Researcher: A glutamate in a strongly acidic loop marks this site on a cyclic nucleotide-binding domain-containing protein from Desulfocapsaceae. The binder is a nanobody, numbered sequentially.

Target: MSWSQENGNRPVPELQQNLEILKEVPFFEGFPPEVMKLLAYLSVRGDYEEGDILFETGDDPGIAFAVVTGELAVYREGNKGEERLRSYNQGEFLGTFSLIGPMPSLFTMKATTTTRLLIVNREQFSKVMDQHKELGPLLRKAILKQLRRWEQANIEELESCCLQKVGVTLL

Starting nanobody: QVQLVESGGGLVQAEGSLRLSCLVSGDRFSRSLLGWYRQAPGKQREFVARINIVGNPNYADSVRGRFTISKDNSKKTLYLQMGSLQPEDTAVYYCRLGSKREYWGQGTQVTVSS

Computed backbone of the complex, before any changes:
């Protein structure tokens, strides 16, 4: 997924770019256009260079973010030192649960190349939701959808021995 | 190219307060994960506090509620306000910028007398 910063030969305003990015995020599905514009307005860009650390294990990041360009990776301390677990590339959006409450990270996140993010701050998101309390059911639905997708992926991808250890469902 | 210089350490009595500062040279201050660490004699360096690009702070349990990390992007300065200091807080305090190259300051001594 690639978000254009140009529309034909004309630059697309940053606010419009932010809006287009956020509109593609399933977590925000069903949010009214005026709420999406407000979130786009309150979002900020972050620029990182290779090796920059966004947050470390134990930190509550307090943000969700989209990878606009570049790559991030997550690391944990293993028996043989720091282990890279997964990468996230352009078009991916992360940290949605961090928007709704403290989520101390189980990993360290670093930029692996020059990376630009679109960042949604929990504090600002909370203020928007406080102003639009009618969106509570939509937010709960989005959370449940994300949990359901995670459960489905685990059942499809994990061996039964792993499922026996970690559980089949969060119900 | 990045340099970190701590200041504000000193001798203080128990229950006292100090404010540490860390001046960061270069253009990476506002976008970096910044933190304070400390090392007491005979112990390994330990985490005290970190603050991220949006200003969200995180603390070690031993200092939560007593210490406050903050930053001023215009002055490129990281702060640690230390309150209710105890002799166990005696250490050299270092600031750090979280990057591939581990950028550390030279440290500033904090001594808390009983």
């Amino acid at each position: 997924m690639s978000w254009s910063q140009e529309n034909g030969n004309r630059p697309v305003p940053e606010l419009q770019q932010n809006l287009e990015i956020l509109k593609e995020v399933p977590f925000f599905e069903g949010f009214p256009p005026e709420v999406m514009k407000l979130l786009a307005y309150l979002s900020v860009r972050g620029d990182y260079e290779e090796g920059d650390i966004l947050f470390e294990t134990g930190d509550d990041p307090g943000i969700a973010f989209a990878v606009v360009t570049g790559e991030l990776a997550v690391y944990r301390e293993g028996n043989k030192g720091e282990e890279r677990l997964r990468s996230y590339n352009q078009g991916e959006f992360l940290g949605t649960f961090s928007l709704i409450g403290p989520m101390p990270s189980l990993f360290t996140m670093k930029a692996t190349t020059t990376t630009r993010l679109l960042i949604v701050n929990r504090e600002q998101f909370s203020k928007v939701m406080d102003q639009h309390k009618e969106l509570g059911p939509l937010l709960r639905k989005a959370i449940l959808k994300q949990l359901r997708r995670w459960e489905q992926a685990n059942i499809e991808e994990l061996e039964s021995c792993c499922l026996q250890k970690v559980g089949v469902t969060l119900l | 190219q990045v340099q970190l210089v701590e200041s504000g350490g000193g001798l203080v009595q128990a229950e006292g307060s100090l404010r540490l500062s860390c001046l960061v040279s270069g253009d990476r201050f506002s976008r970096s994960l910044l933190g304070w660490y400390r090392q007491a004699p005979g112990k390994q360096r330990e985490f005290v506090a970190r603050i991220n690009i949006v200003g969200n702070p995180n603390y070690a349990d031993s200092v939560r509620g007593r210490f406050t990390i903050s930053k001023d992007n215009s002055k490129k300065t990281l702060y640690l306000q230390m309150g209710s200091l105890q002799p166990e807080d005696t250490a050299v305090y270092y600031c750090r910028l979280g990057s591939k190259r581990e950028y550390w300051g030279q440290g500033t001594q904090v001594t808390v007398s009983s």

Modeller: That is target Glu56, which meets binder Tyr37, Arg50 and Arg96. All structures and outcomes here are computed, not measured. Each variant is compared with the template, the best design so far.

Researcher: Binder Gly98, in CDR3, makes a backbone hydrogen bond with target Ile53. Where does p.Gly98Leu land?

Modeller: Far below the template in the predictions. Leucine packs against target Ile53 and Glu56, but the backbone bond goes, as does binder Lys100's salt bridge to target Glu50. A side chain probably pushes CDR3 away.

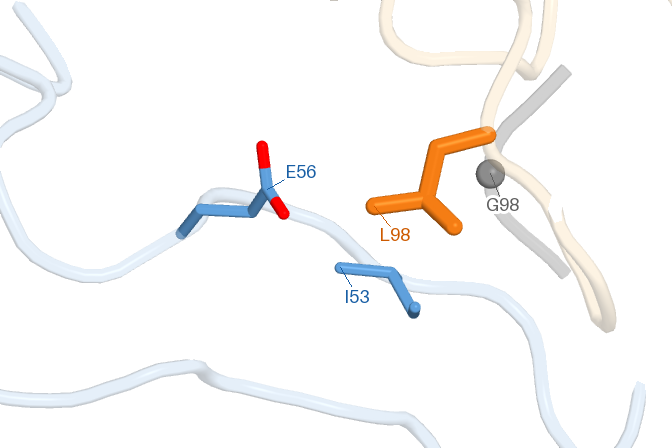
p.Gly98Leu beside target Ile53 and Glu56, with the old side chain gray, the new orange and target residues blue. The close-ups each come from a single predicted structure, whose polar contacts are dashed; the text follows the consensus of the predictions, so the two can differ.

Researcher: Binder Val54, in CDR2, rests on target Ile63, while binder Ser99 grazes target Gly51 to Ile53. Is p.Val54Thr + p.Ser99Ala worth synthesizing for tighter binding?

Modeller: No, predicted binding is much worse. Both positions keep their contacts, but binder Gly98 loses its backbone bond. Threonine's hydroxyl may suit isoleucine poorly, though neither swap is isolated.

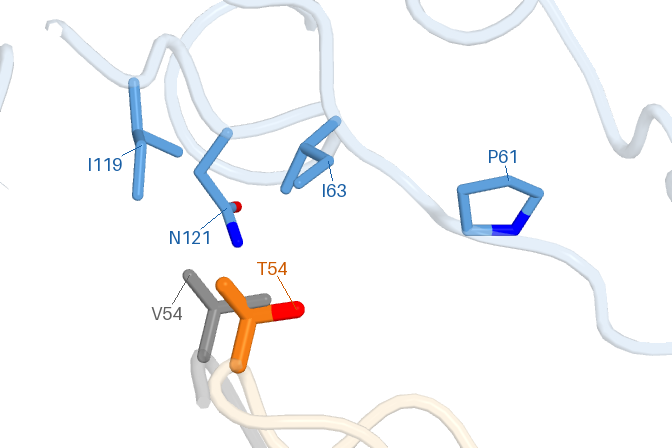
p.Val54Thr near target Pro61, Ile63, Ile119 and Asn121.

Researcher: Binder Leu33, in CDR1, lies against target Ile53, Phe55 and Glu56. Does p.Leu33Thr favour binding?

Modeller: The model strongly disfavours it. Threonine only brushes that patch, and binder Gly98's bond disappears. It seems too short and polar to replace leucine.

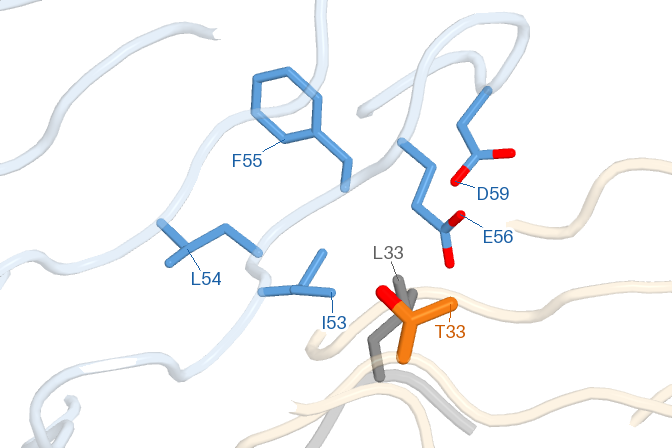
p.Leu33Thr with target Ile53 to Glu56 and Asp59.

Researcher: Where does p.Leu33His, on that same patch, fall?

Modeller: Below the template, by prediction. Histidine keeps the packing and hydrogen-bonds to target Glu56, yet binder Gly98's bond is lost. A polar ring probably fits less well than leucine.

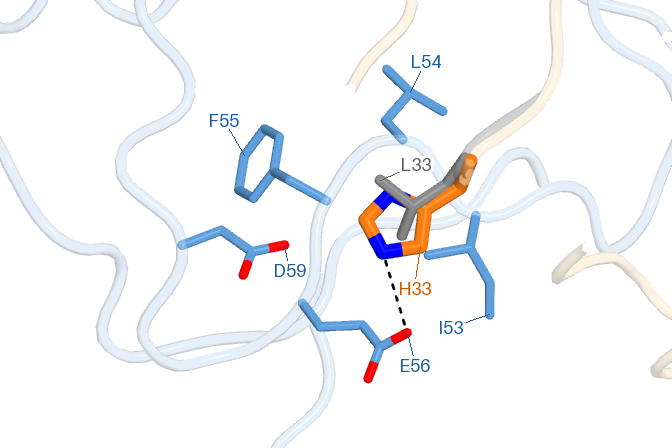
p.Leu33His with target Ile53 to Glu56 and Asp59.

Researcher: Binder Arg31 forms a salt bridge with target Glu49. Binder Asn58 packs against target Asp59 and Asp60, bonding to the latter's backbone. Is p.Arg31Gly + p.Asn58Leu worth making?

Modeller: No, it is expected to bind worse. Both polar links vanish, and leucine settles on target Gly58. Binder Arg50 and Asn52 gain bonds to the target backbone, apparently not enough to compensate. Either swap could be responsible.

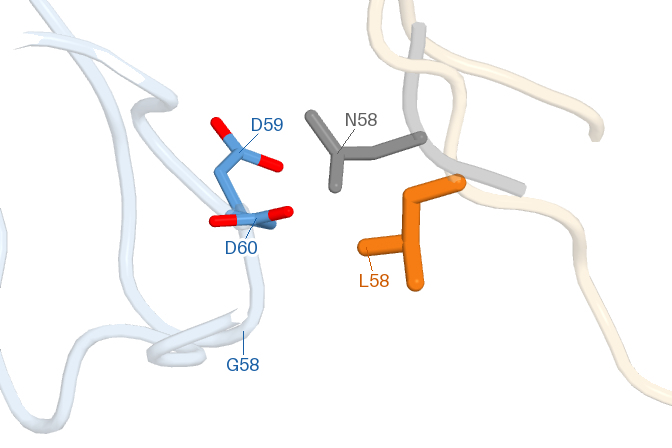
p.Asn58Leu near target Gly58, Asp59 and Asp60.

Researcher: Binder Asn52 bonds to the backbone of target Pro61, and binder Val54 touches target Ile63. Is p.Asn52Tyr + p.Val54Leu favourable?

Modeller: It is predicted to be highly unfavourable. No reliable bound arrangement emerges, so crowding from the larger side chains is only a guess.

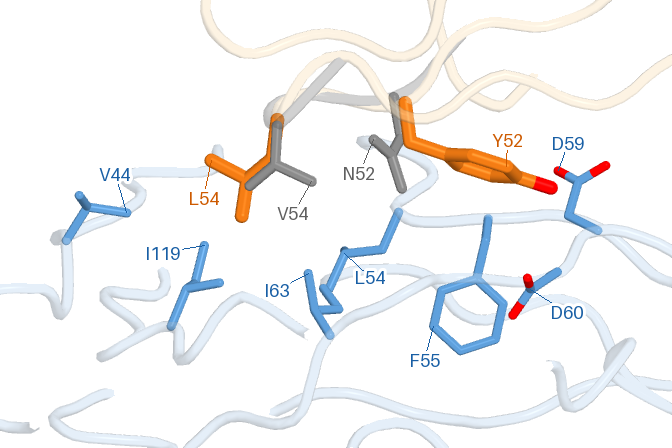
p.Asn52Tyr + p.Val54Leu laid onto the template's pose, near target Phe55, Asp60 and Ile63.

Researcher: Binder Arg28, in CDR1, pairs with target Glu49 and Asp52. Where does p.Arg28Leu rank?

Modeller: The predictions put it below the template. Leucine finds no lasting contact, and binder Gly98's bond goes too. The acidic pair is probably left short of a partner, as nothing steps in.

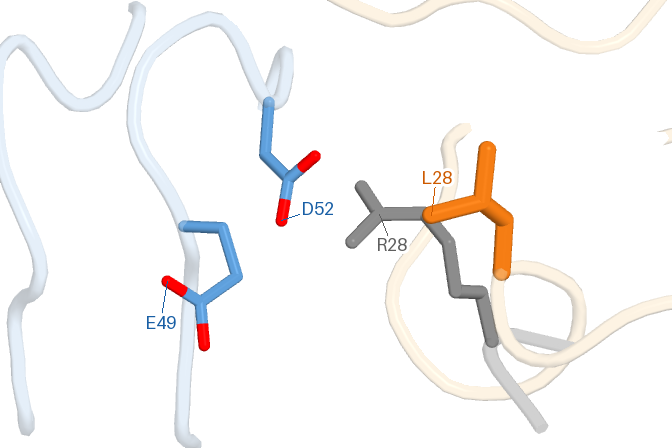
p.Arg28Leu with target Glu49 and Asp52.

Researcher: Is p.Val54Pro, where the valine meets target Ile63, worth synthesizing?

Modeller: No, modelled binding is far worse. Proline still touches that isoleucine, but binder Gly98's bond and binder Lys100's salt bridge are lost. Its rigid ring may reshape CDR2 and shift the whole nanobody.

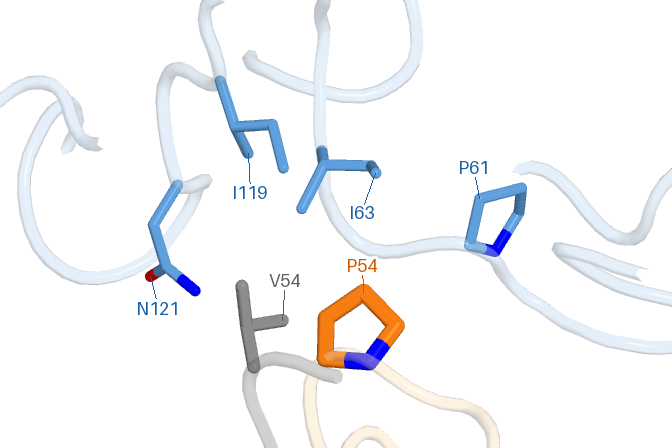
p.Val54Pro near target Pro61, Ile63, Ile119 and Asn121.

Researcher: Does p.Gly98Ser, at the backbone bond to target Ile53, help or hurt?

Modeller: It hurts predicted binding. Serine hardly reaches the target, the bond goes, and binder Lys100 lets go of target Glu50 and Gly51. Binder Glu102 also nears the like-charged target Glu56. Even a small side chain seems to displace CDR3.

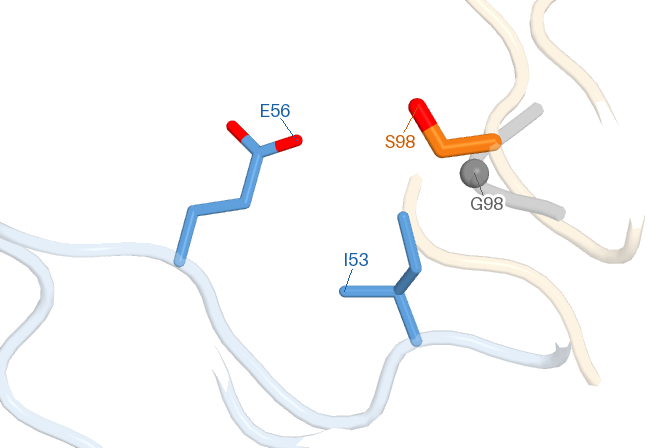
p.Gly98Ser beside target Ile53 and Glu56.

Researcher: And where does p.Gly98Ile land, facing that same target residue?

Modeller: Far below, in the model. It packs against target Ile53 but forfeits the backbone bond and binder Lys100's salt bridge. Close backbone approach apparently matters more than added hydrophobic contact.

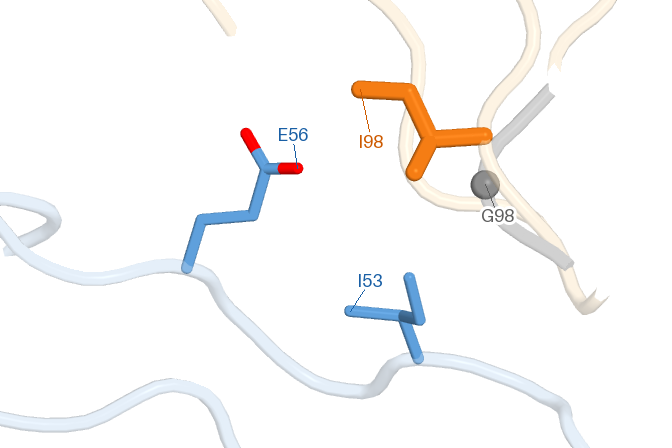
p.Gly98Ile beside target Ile53 and Glu56.

Researcher: Is p.Leu33Tyr worth making, where leucine covers target Ile53, Phe55 and Glu56?

Modeller: No, it is expected to bind much worse. Tyrosine keeps that packing, extends to target Leu54 and Asp59, and hydrogen-bonds to target Glu56 and Asp59. These contacts don't explain the drop.

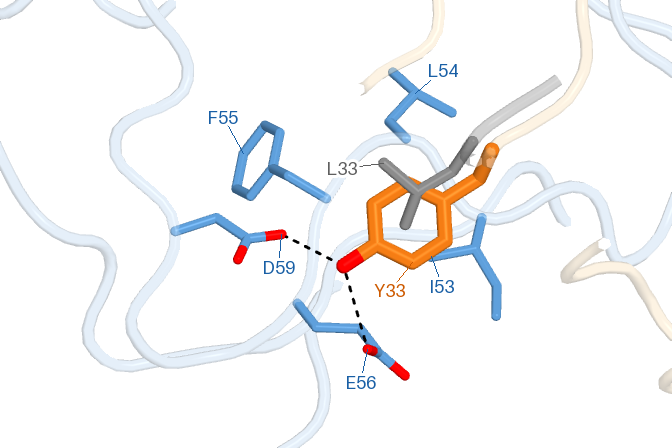
p.Leu33Tyr with target Ile53 to Glu56 and Asp59.

Researcher: Binder Asn56, in CDR2, bonds to the backbone of target Asp60. Does p.Asn56Gln favour binding?

Modeller: The predictions favour it, and it becomes the template. Glutamine gives up that bond and lies against target Pro61 and Gly62. Its extra methylene probably lets it settle along this stretch of loop.

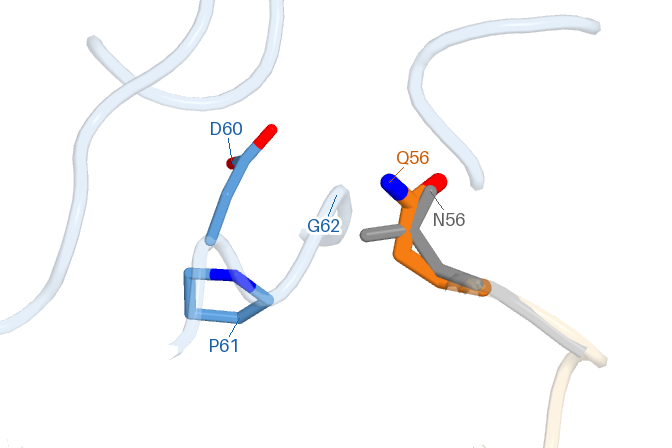
p.Asn56Gln near target Asp60, Pro61 and Gly62.

Researcher: In this template, binder Ser99 hydrogen-bonds to target Asp52, while binder Arg101 has no consistent contact. Where does p.Ser99Ile + p.Arg101Glu land?

Modeller: Above it in predicted binding, so both swaps join p.Asn56Gln in the template. Isoleucine only skims target Gly51 and Asp52, glutamate finds no steady partner, and binder Leu33 stops packing against target Glu56. The contacts don't account for the gain, and neither swap can be credited alone.

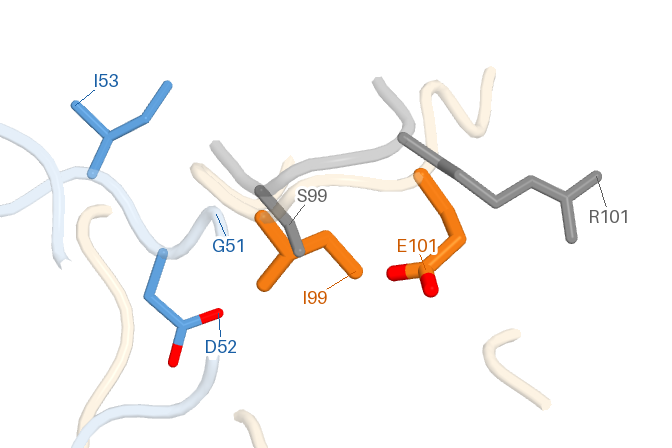
p.Ser99Ile + p.Arg101Glu near target Gly51, Asp52 and Ile53.

Researcher: Is p.Arg28Gly worth synthesizing, given the arginine's salt bridges to target Glu49 and Asp52?

Modeller: Probably not; predicted binding looks unchanged, and the template stays. Glycine makes no stable contact, but binder Arg31 picks up target Asp52 and packs against target Tyr48 and Glu49. That likely compensates, which does not happen with leucine in the earlier template.

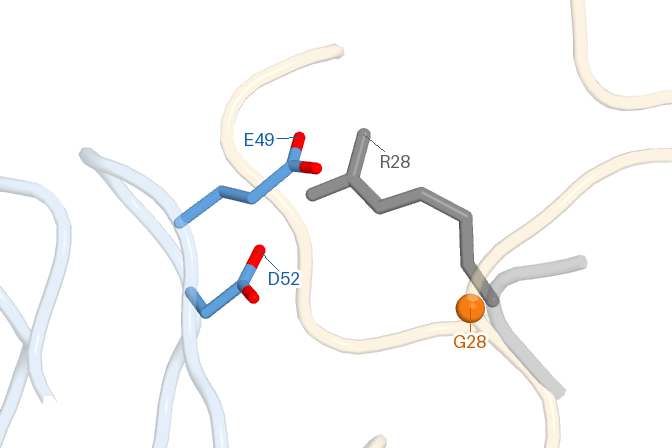
p.Arg28Gly with target Glu49 and Asp52.

Researcher: Binder Leu33 sits on target Ile53 and Phe55, and binder Arg50 bridges target Glu56 and Asp59. Does p.Leu33Met + p.Arg50His favour binding?

Modeller: The model heavily disfavours it and cannot place the nanobody with confidence. Shorter, mostly neutral histidine would be a poor partner for those acids, but methionine may share the blame.

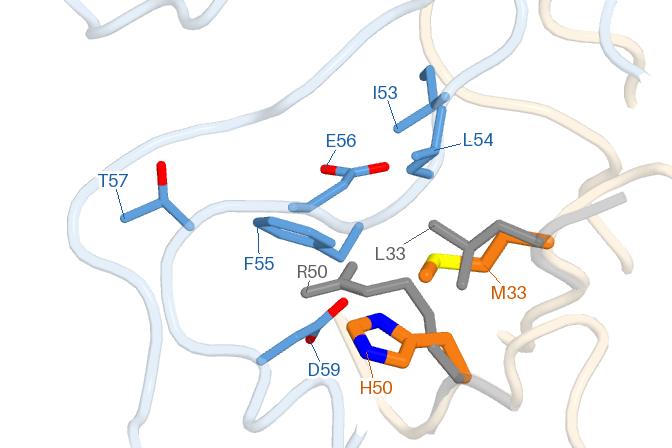
p.Leu33Met + p.Arg50His laid onto the template's pose, near target Ile53, Phe55, Glu56 and Asp59.

Researcher: Binder Gly98 still bonds to target Ile53. Where does p.Gly98Ile land against the current template?

Modeller: Again far below, by prediction. Packing replaces the backbone bond, binder Lys100 loses its salt bridge, and binder Leu33 slips off target Ile53. The apparent need for glycine persists.

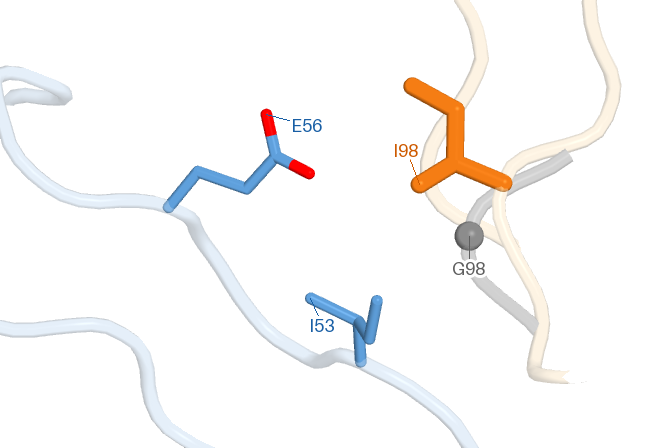
p.Gly98Ile in the updated template, beside target Ile53 and Glu56.

Researcher: Binder Val54 now touches target Ile63 and Asn121. Is p.Val54His worth making?

Modeller: No, expected binding is much weaker. Histidine keeps target Ile63 but trades Asn121 for Ile119, and binder Glu102 approaches target Glu56. The ring may shift the nanobody, bringing like charges together.

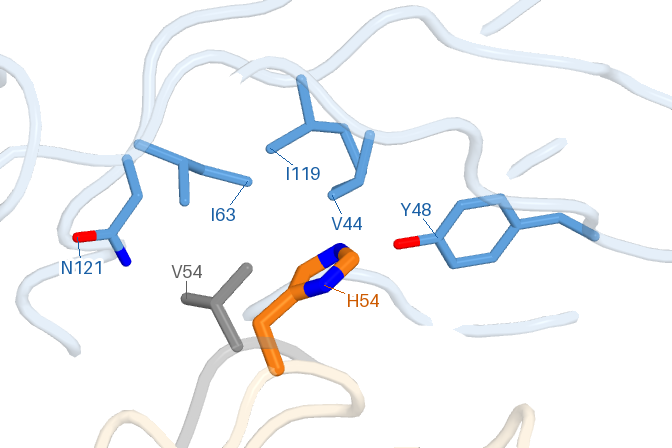
p.Val54His near target Tyr48, Ile63, Ile119 and Asn121.

Researcher: Which design is best overall?

Modeller: The one carrying p.Asn56Gln + p.Ser99Ile + p.Arg101Glu. Its predicted binding is far better than the start's, and its interface is modelled with confidence.

Final nanobody: QVQLVESGGGLVQAEGSLRLSCLVSGDRFSRSLLGWYRQAPGKQREFVARINIVGQPNYADSVRGRFTISKDNSKKTLYLQMGSLQPEDTAVYYCRLGIKEEYWGQGTQVTVSS

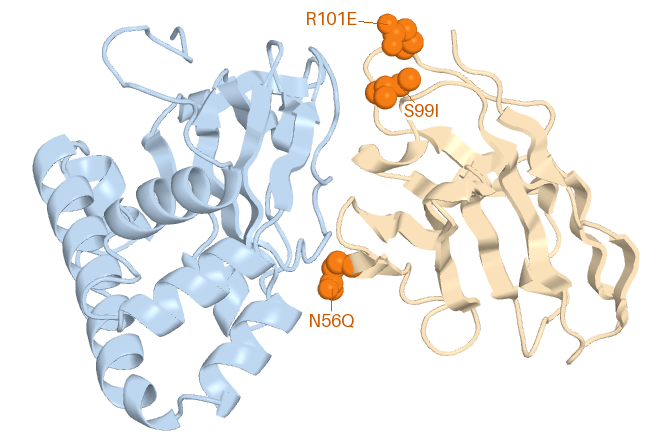
The final complex, with the target pale blue, the binder pale orange and the changed side chains as orange spheres.

Researcher: What does this target want from a binder?

Modeller: The predictions favour positive charges facing its acidic loop: binder Arg50 at target Glu56 and Asp59, binder Lys100 at target Glu50, and binder Arg31 at target Glu49. Binder Arg28 looks dispensable when Arg31 covers for it.

They also favour a close fit: binder Gly98 against the backbone of target Ile53, binder Leu33 on target Ile53 and Phe55, binder Val54 on target Ile63, and binder Gln56 along target Pro61 and Gly62. Binder Asn52 and Asn58 supply hydrogen bonds to the target backbone, though neither is varied alone. Binder Ile99 and Glu101 are favoured as a pair, for unclear reasons.

On these predictions, avoid side chains at binder position 98, polar or aromatic replacements at 33, and proline or histidine at 54.